The binder covered a surface made of a strand, two helices and their connecting loops on a bacterial RelE/ParE family toxin from a type II toxin-antitoxin system. Acidic and basic side chains bordered a nonpolar patch there. All structures and outcomes described here were computed, and none was measured in an experiment.

Target sequence: MKYKILRTDKAEEQLREIIFYIADDSGDIDIALGYLDKIETAINRLQEFPESGSVPRYSILKKQGYRVVIVERHLVFYKINEADKLVIIYAIVDGRREYRNLI

Starting binder, a 94-residue minibinder: NKFRKEYEELKSQITTIESMRKLLEELEKEAKGSGDPLFNIIKSSFENFEKKAEEYEKAKGGSPEEKEEKANEAKRAQNRFLILAFLYQKLSKR

Backbone model:
């Protein structure tokens, strides 16, 4: 059974900002596109394996029901709505920065 | 980010499938129509958006959940096209 993937507007904006930063820093659209596709592949895998993500580092996020997928240096935070068979992507953030205010 | 304001301006101007097609045509002229691999990727992203937009239209006979799913897929495809088109304008020539 496949779960549906929904992505919040906030997560979309965060992903766009990451891709823009990589493109600007590298000057290479192919590098930015490759990273975008890597994140998309990791997210799409959750359709079949919604529980494959890790437990968040911070206990408050764990208690709120978040799970996390790590892609390079970025964290993809999501929740599973089992009743509706949905995976909801809430945030995509740089794991090396203070990110709790960004979720 | 320095791209955010310029991207938001592009997004506000490019709101219809016809305006997206015109943007693609402008990029094609800048790519000299020579089979530029980056331009071809952008063109494919527009064609994917057209496919998702058509699937959304066809979903009107389906459940509200199916219609919402197809709408979200079309929106993501649109965003991907706009991001790539924007980056092409900013980086491929200069």

The target's nonpolar patch comprised F20, A23, I29 and L33. The binder met it mainly with helix 4, assisted by helices 1 and 3. Each candidate carried one substitution and was compared with the incumbent, the best design up to that point.

## Candidate 1: E69D

With E69D, predicted affinity for the target was maintained. In binder helix 4, E69 had packed against target K4 and formed a salt bridge with it. The shorter aspartate kept the charge and both interactions, and binder E65 also paired with K4. The starting design remained the incumbent.

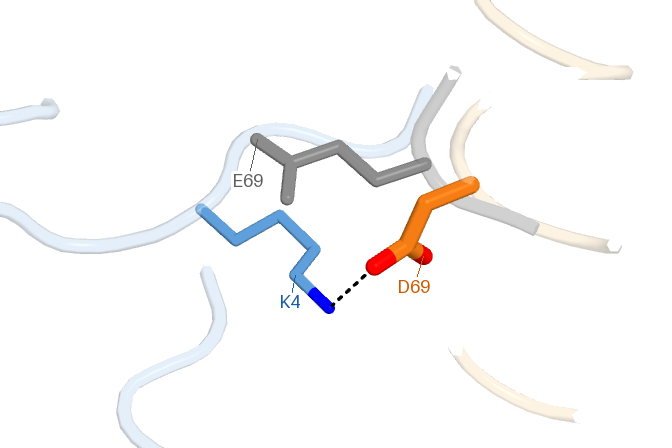
E69D is shown near target K4, with the old side chain in gray, the new one in orange and target residues in blue. These views use one predicted model apiece and draw its polar contacts as dashes; the text counts only contacts that most of the models share.

## Candidate 2: I83L

The I83L variant plausibly bound much worse, according to the prediction, and was discarded. I83, in helix 4, had rested against target R16 and F20. The binder now docked differently, with leucine against target A23, G27, D28 and I29. Since the two residues are isomers, side-chain shape probably mattered here beyond hydrophobicity alone.

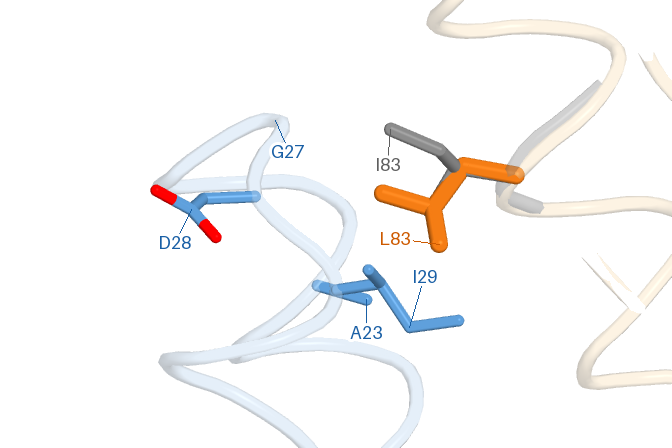
I83L is shown with target A23, G27, D28 and I29, the old binder superimposed on the new pose.

## Candidate 3: Y88H

Y88H was predicted to make the binder a far looser partner and was not kept. The helix 4 tyrosine had packed against target I29, whereas the variant could not be placed reliably on the target. A smaller, more polar ring may have suited this nonpolar spot poorly, though the one known contact hardly explained so large a loss.

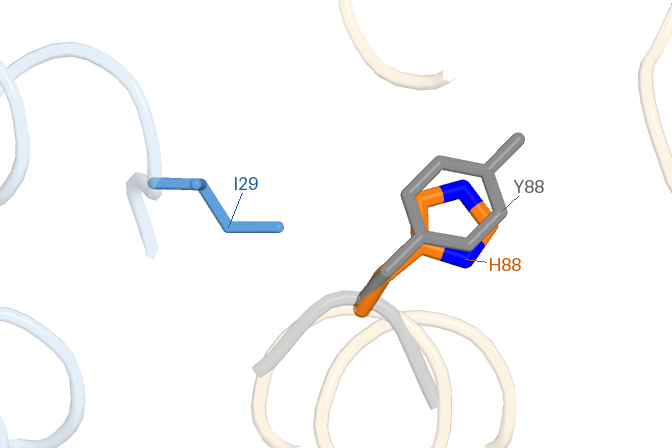
Y88H is shown near target I29, the variant superimposed on the earlier design's pose.

## Candidate 4: F86I

F86I rendered the modelled binder much less sticky toward the target and was rejected. F86, also in helix 4, had lain against target F20. Isoleucine made no consistent target contact, and the pose changed. A short, branched side chain likely could not replace the reach and flat face of the aromatic ring.

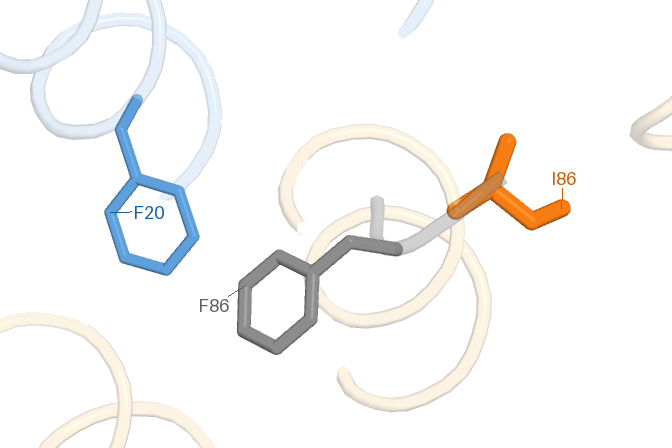
F86I is shown beside target F20.

## Candidate 5: R80F

When R80F was introduced, predicted binding weakened sharply, so the incumbent stayed. From helix 4, R80 had formed a salt bridge with target D37. Phenylalanine, which has no charge to offer an aspartate, lay against target D24 and G27 in a different pose. The salt bridge may have helped fix the binder's position.

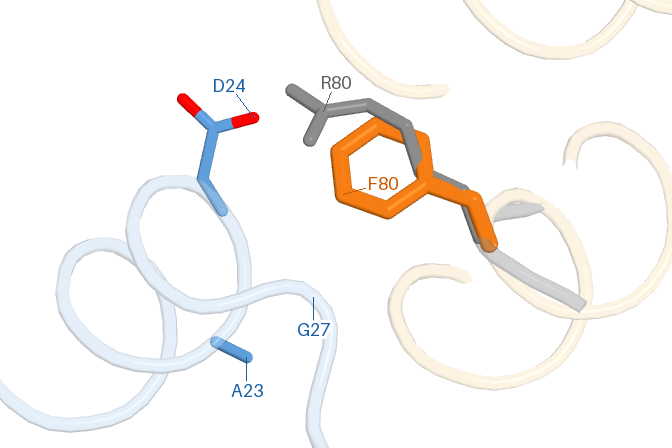
R80F is shown with target A23, D24 and G27, the old binder superimposed on the new pose.

## Candidate 6: F3W

The F3W variant appeared, in the prediction, to bind more strongly and became the incumbent. In binder helix 1, F3 had packed on target F20 and D24. Tryptophan kept both contacts and reached A23, while binder N1 gained a backbone hydrogen bond to target E17. The larger ring plausibly covered more of the nonpolar patch.

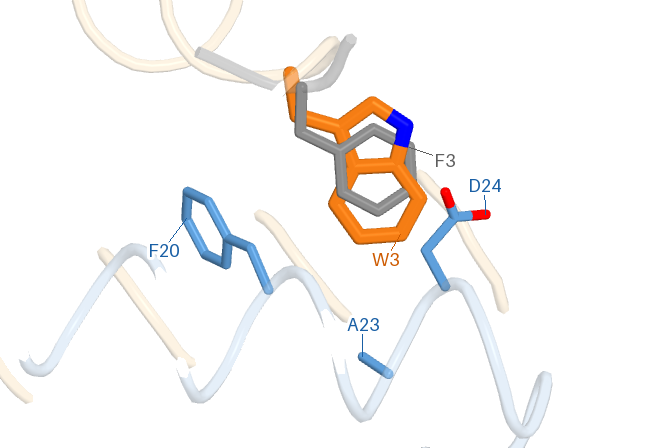
F3W is shown with target F20, A23 and D24.

## Candidate 7: W3V

With W3V, predicted affinity worsened, and tryptophan was retained. The contacts of W3 with target F20, A23 and D24 disappeared, and valine met target L33 in another binding arrangement. Although nonpolar, valine was probably too small to span the surface that either aromatic ring had covered.

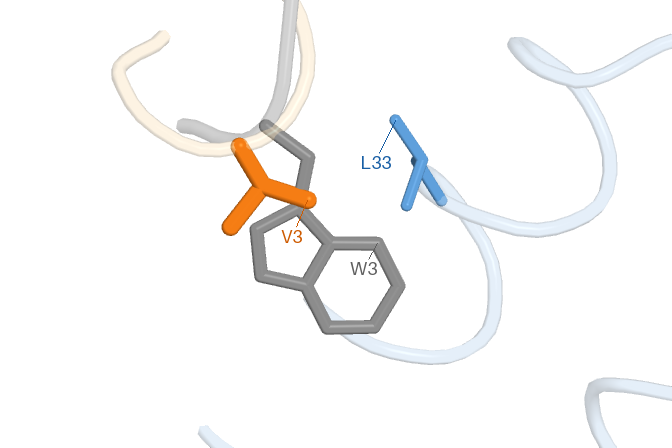
W3V is shown with target L33, the old binder superimposed on the new pose.

## Candidate 8: R76V

R76V was computed to bind the target better and was carried forward alongside F3W. In helix 4, R76 had hydrogen-bonded to the backbone of target I5, but it had also packed against target R7, bringing two positive charges together. Valine kept the packing without the charge. Relief of that repulsion apparently outweighed losing both the hydrogen bond and the salt bridge from binder E69 to target K4.

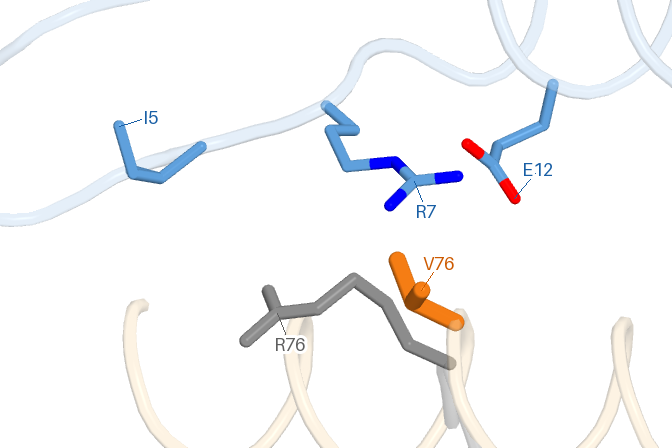
R76V is shown with target I5, R7 and E12.

## Candidate 9: R80N

R80N yielded a much looser predicted partner and was set aside. In the incumbent, R80 formed salt bridges with both D37 and E40 of the target. Asparagine only grazed target G27 in an altered pose. A short, neutral side chain evidently could not serve this acidic pair, despite being polar.

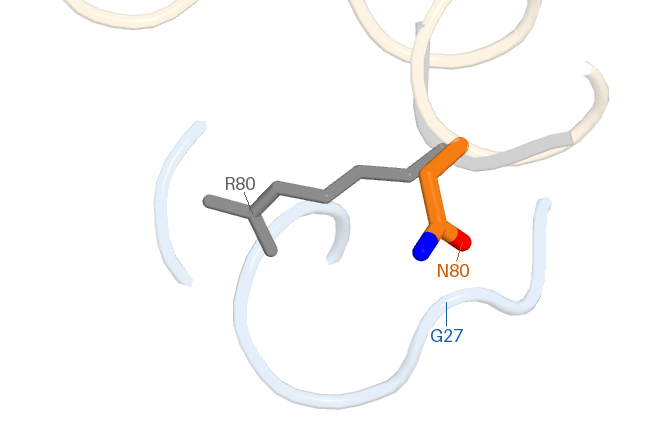
R80N is shown with target G27, the old binder superimposed on the new pose.

## Candidate 10: R80H

R80H left the binder less sticky in the model and was also dropped. The salt bridges to target D37 and E40 were lost as the binder shifted. Histidine instead packed on target D24 and hydrogen-bonded to it, including its backbone. Shorter than arginine and mostly uncharged at neutral pH, it probably failed to anchor the binder for the same reason as phenylalanine and asparagine.

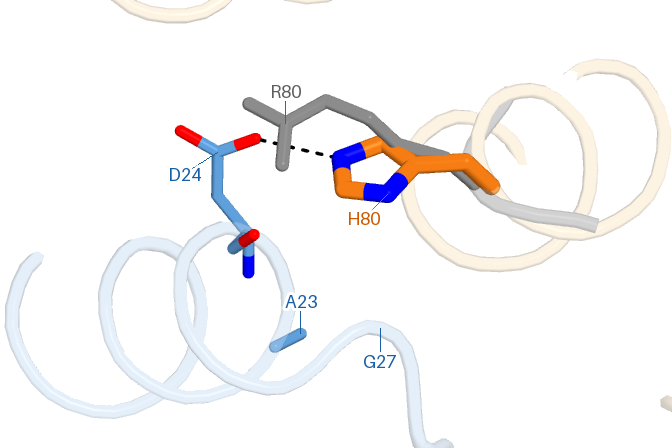
R80H is shown with target A23, D24 and G27, the old binder superimposed on the new pose.

## Candidate 11: W3F

When W3F restored the original residue, predicted binding stayed about the same, and W3 remained in place. Phenylalanine kept target F20 and D24 but lost A23. Binder N1 traded its hydrogen bond to target E17 for packing on F20, binder Y88 touched target I29, and binder K11 came near the like-charged target R16. With V76 present, tryptophan's earlier advantage was no longer evident, for reasons the contacts left unclear.

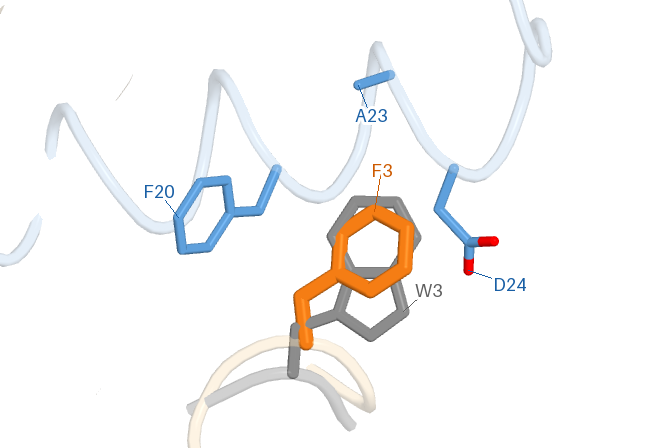
W3F is shown with target F20, A23 and D24.

## Candidate 12: L87T

The L87T variant was expected to bind about as strongly as the incumbent and did not replace it. L87, in helix 4, had touched target F20, A23 and I29, but the smaller, more polar threonine reached only I29. Neighboring binder residues may have compensated: Y88 met I29, and L91 left A23 while gaining target G27 and D28.

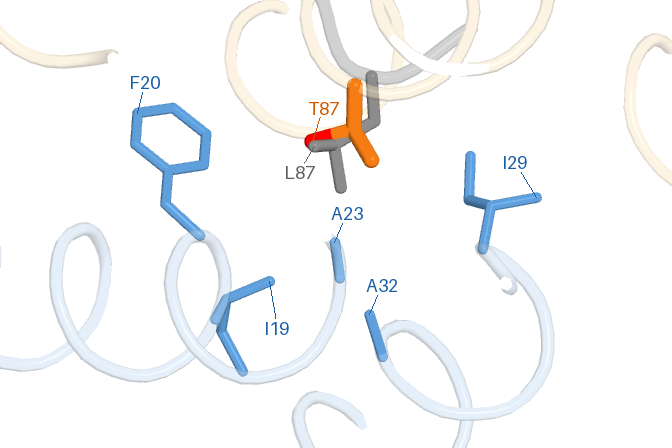
L87T is shown with target I19, F20, A23, I29 and A32.

## Candidate 13: L87I

With L87I, computed affinity was essentially unchanged, and leucine stayed. Isoleucine preserved the packing on target F20, A23 and I29, while binder Y88 and L91 changed contacts as they had with threonine. Position 87 seemed to tolerate different shapes, unlike position 83 one helical turn away.

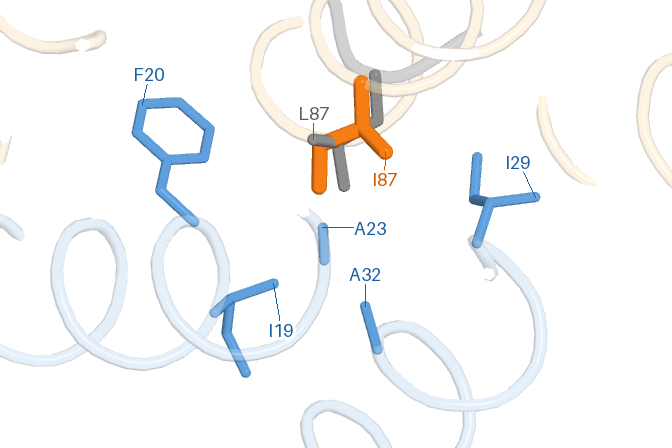
L87I is shown with target I19, F20, A23, I29 and A32.

## Candidate 14: L91I

L91I was predicted to bind much the same and was not adopted. Near the end of binder helix 4, both leucine and isoleucine packed on target A23 and I29. Either branching pattern apparently supplied enough nonpolar surface.

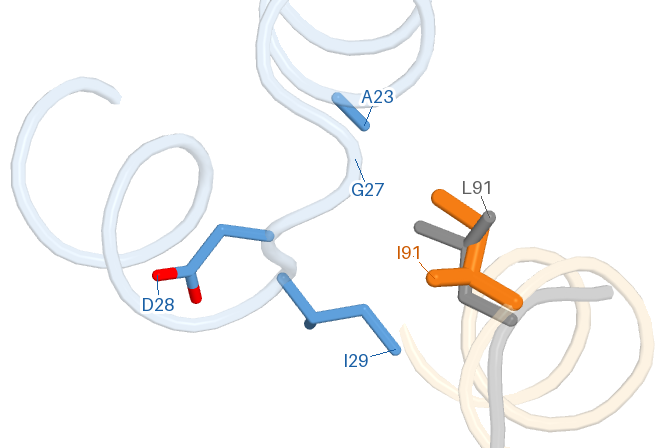
L91I is shown with target A23, G27, D28 and I29.

## Candidate 15: L38I

L38I made the binder neither a tighter nor a looser predicted partner, so the incumbent stood. From helix 3, isoleucine touched target I29 and D30 just as leucine had. Added contacts from binder Y88 to target I29 and from binder L91 to target G27 brought no evident benefit.

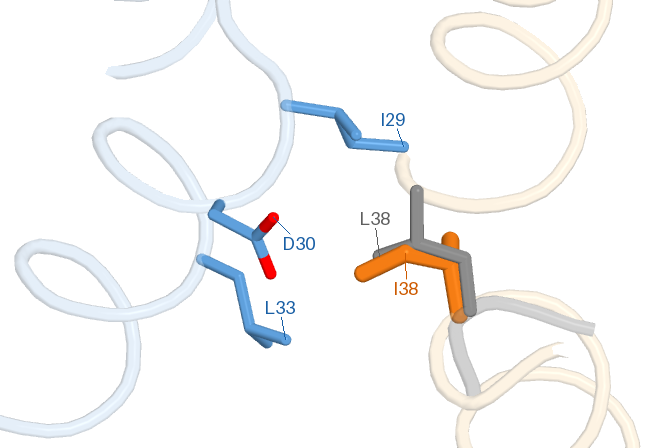
L38I is shown with target I29, D30 and L33.

## Candidate 16: N79G

N79G left the modelled binder no more or less sticky and was not carried forward. N79, in helix 4, had hydrogen-bonded to target E12, whereas glycine, lacking a side chain, made no stable target contact. That bond probably contributed little, as is common when water can satisfy the same polar groups.

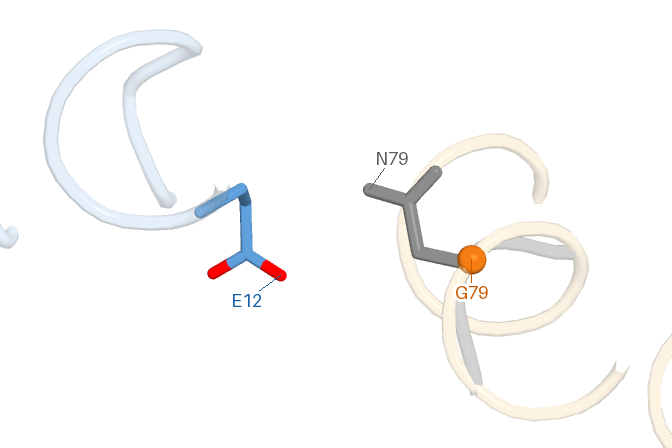
N79G is shown near target E12.

## What the predictions favored

The best design overall was candidate 8, combining F3W and R76V. It was predicted to bind far better than the starting design, with a confidently modelled interface.

Final binder: NKWRKEYEELKSQITTIESMRKLLEELEKEAKGSGDPLFNIIKSSFENFEKKAEEYEKAKGGSPEEKEEKANEAKVAQNRFLILAFLYQKLSKR

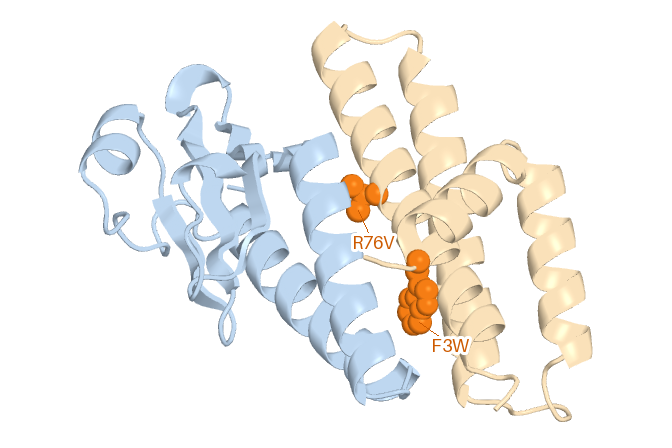
The final complex is shown with the target in pale blue, the binder in pale orange and the side chains that differ from the start as orange spheres.

The predictions favored nonpolar coverage of target F20, A23 and I29. Around F20, that meant an aromatic ring at binder position 3, either tryptophan or phenylalanine, together with I83 and F86. Y88 was best preserved, although its contact with target I29 came and went among models. Binder positions 38, 87 and 91 accepted isoleucine for leucine, and 87 even took threonine.

At the charged borders, the predictions favored the long, positive R80 facing target D37 and E40, and a neutral valine at binder position 76 beside target R7. The length of the acid at binder position 69 and the hydrogen bond from N79 mattered little. The changes to avoid were replacing R80 with a neutral residue, placing a positive charge against target R7, shrinking the aromatic residues at 3, 86 or 88, and assuming that leucine could stand in for I83.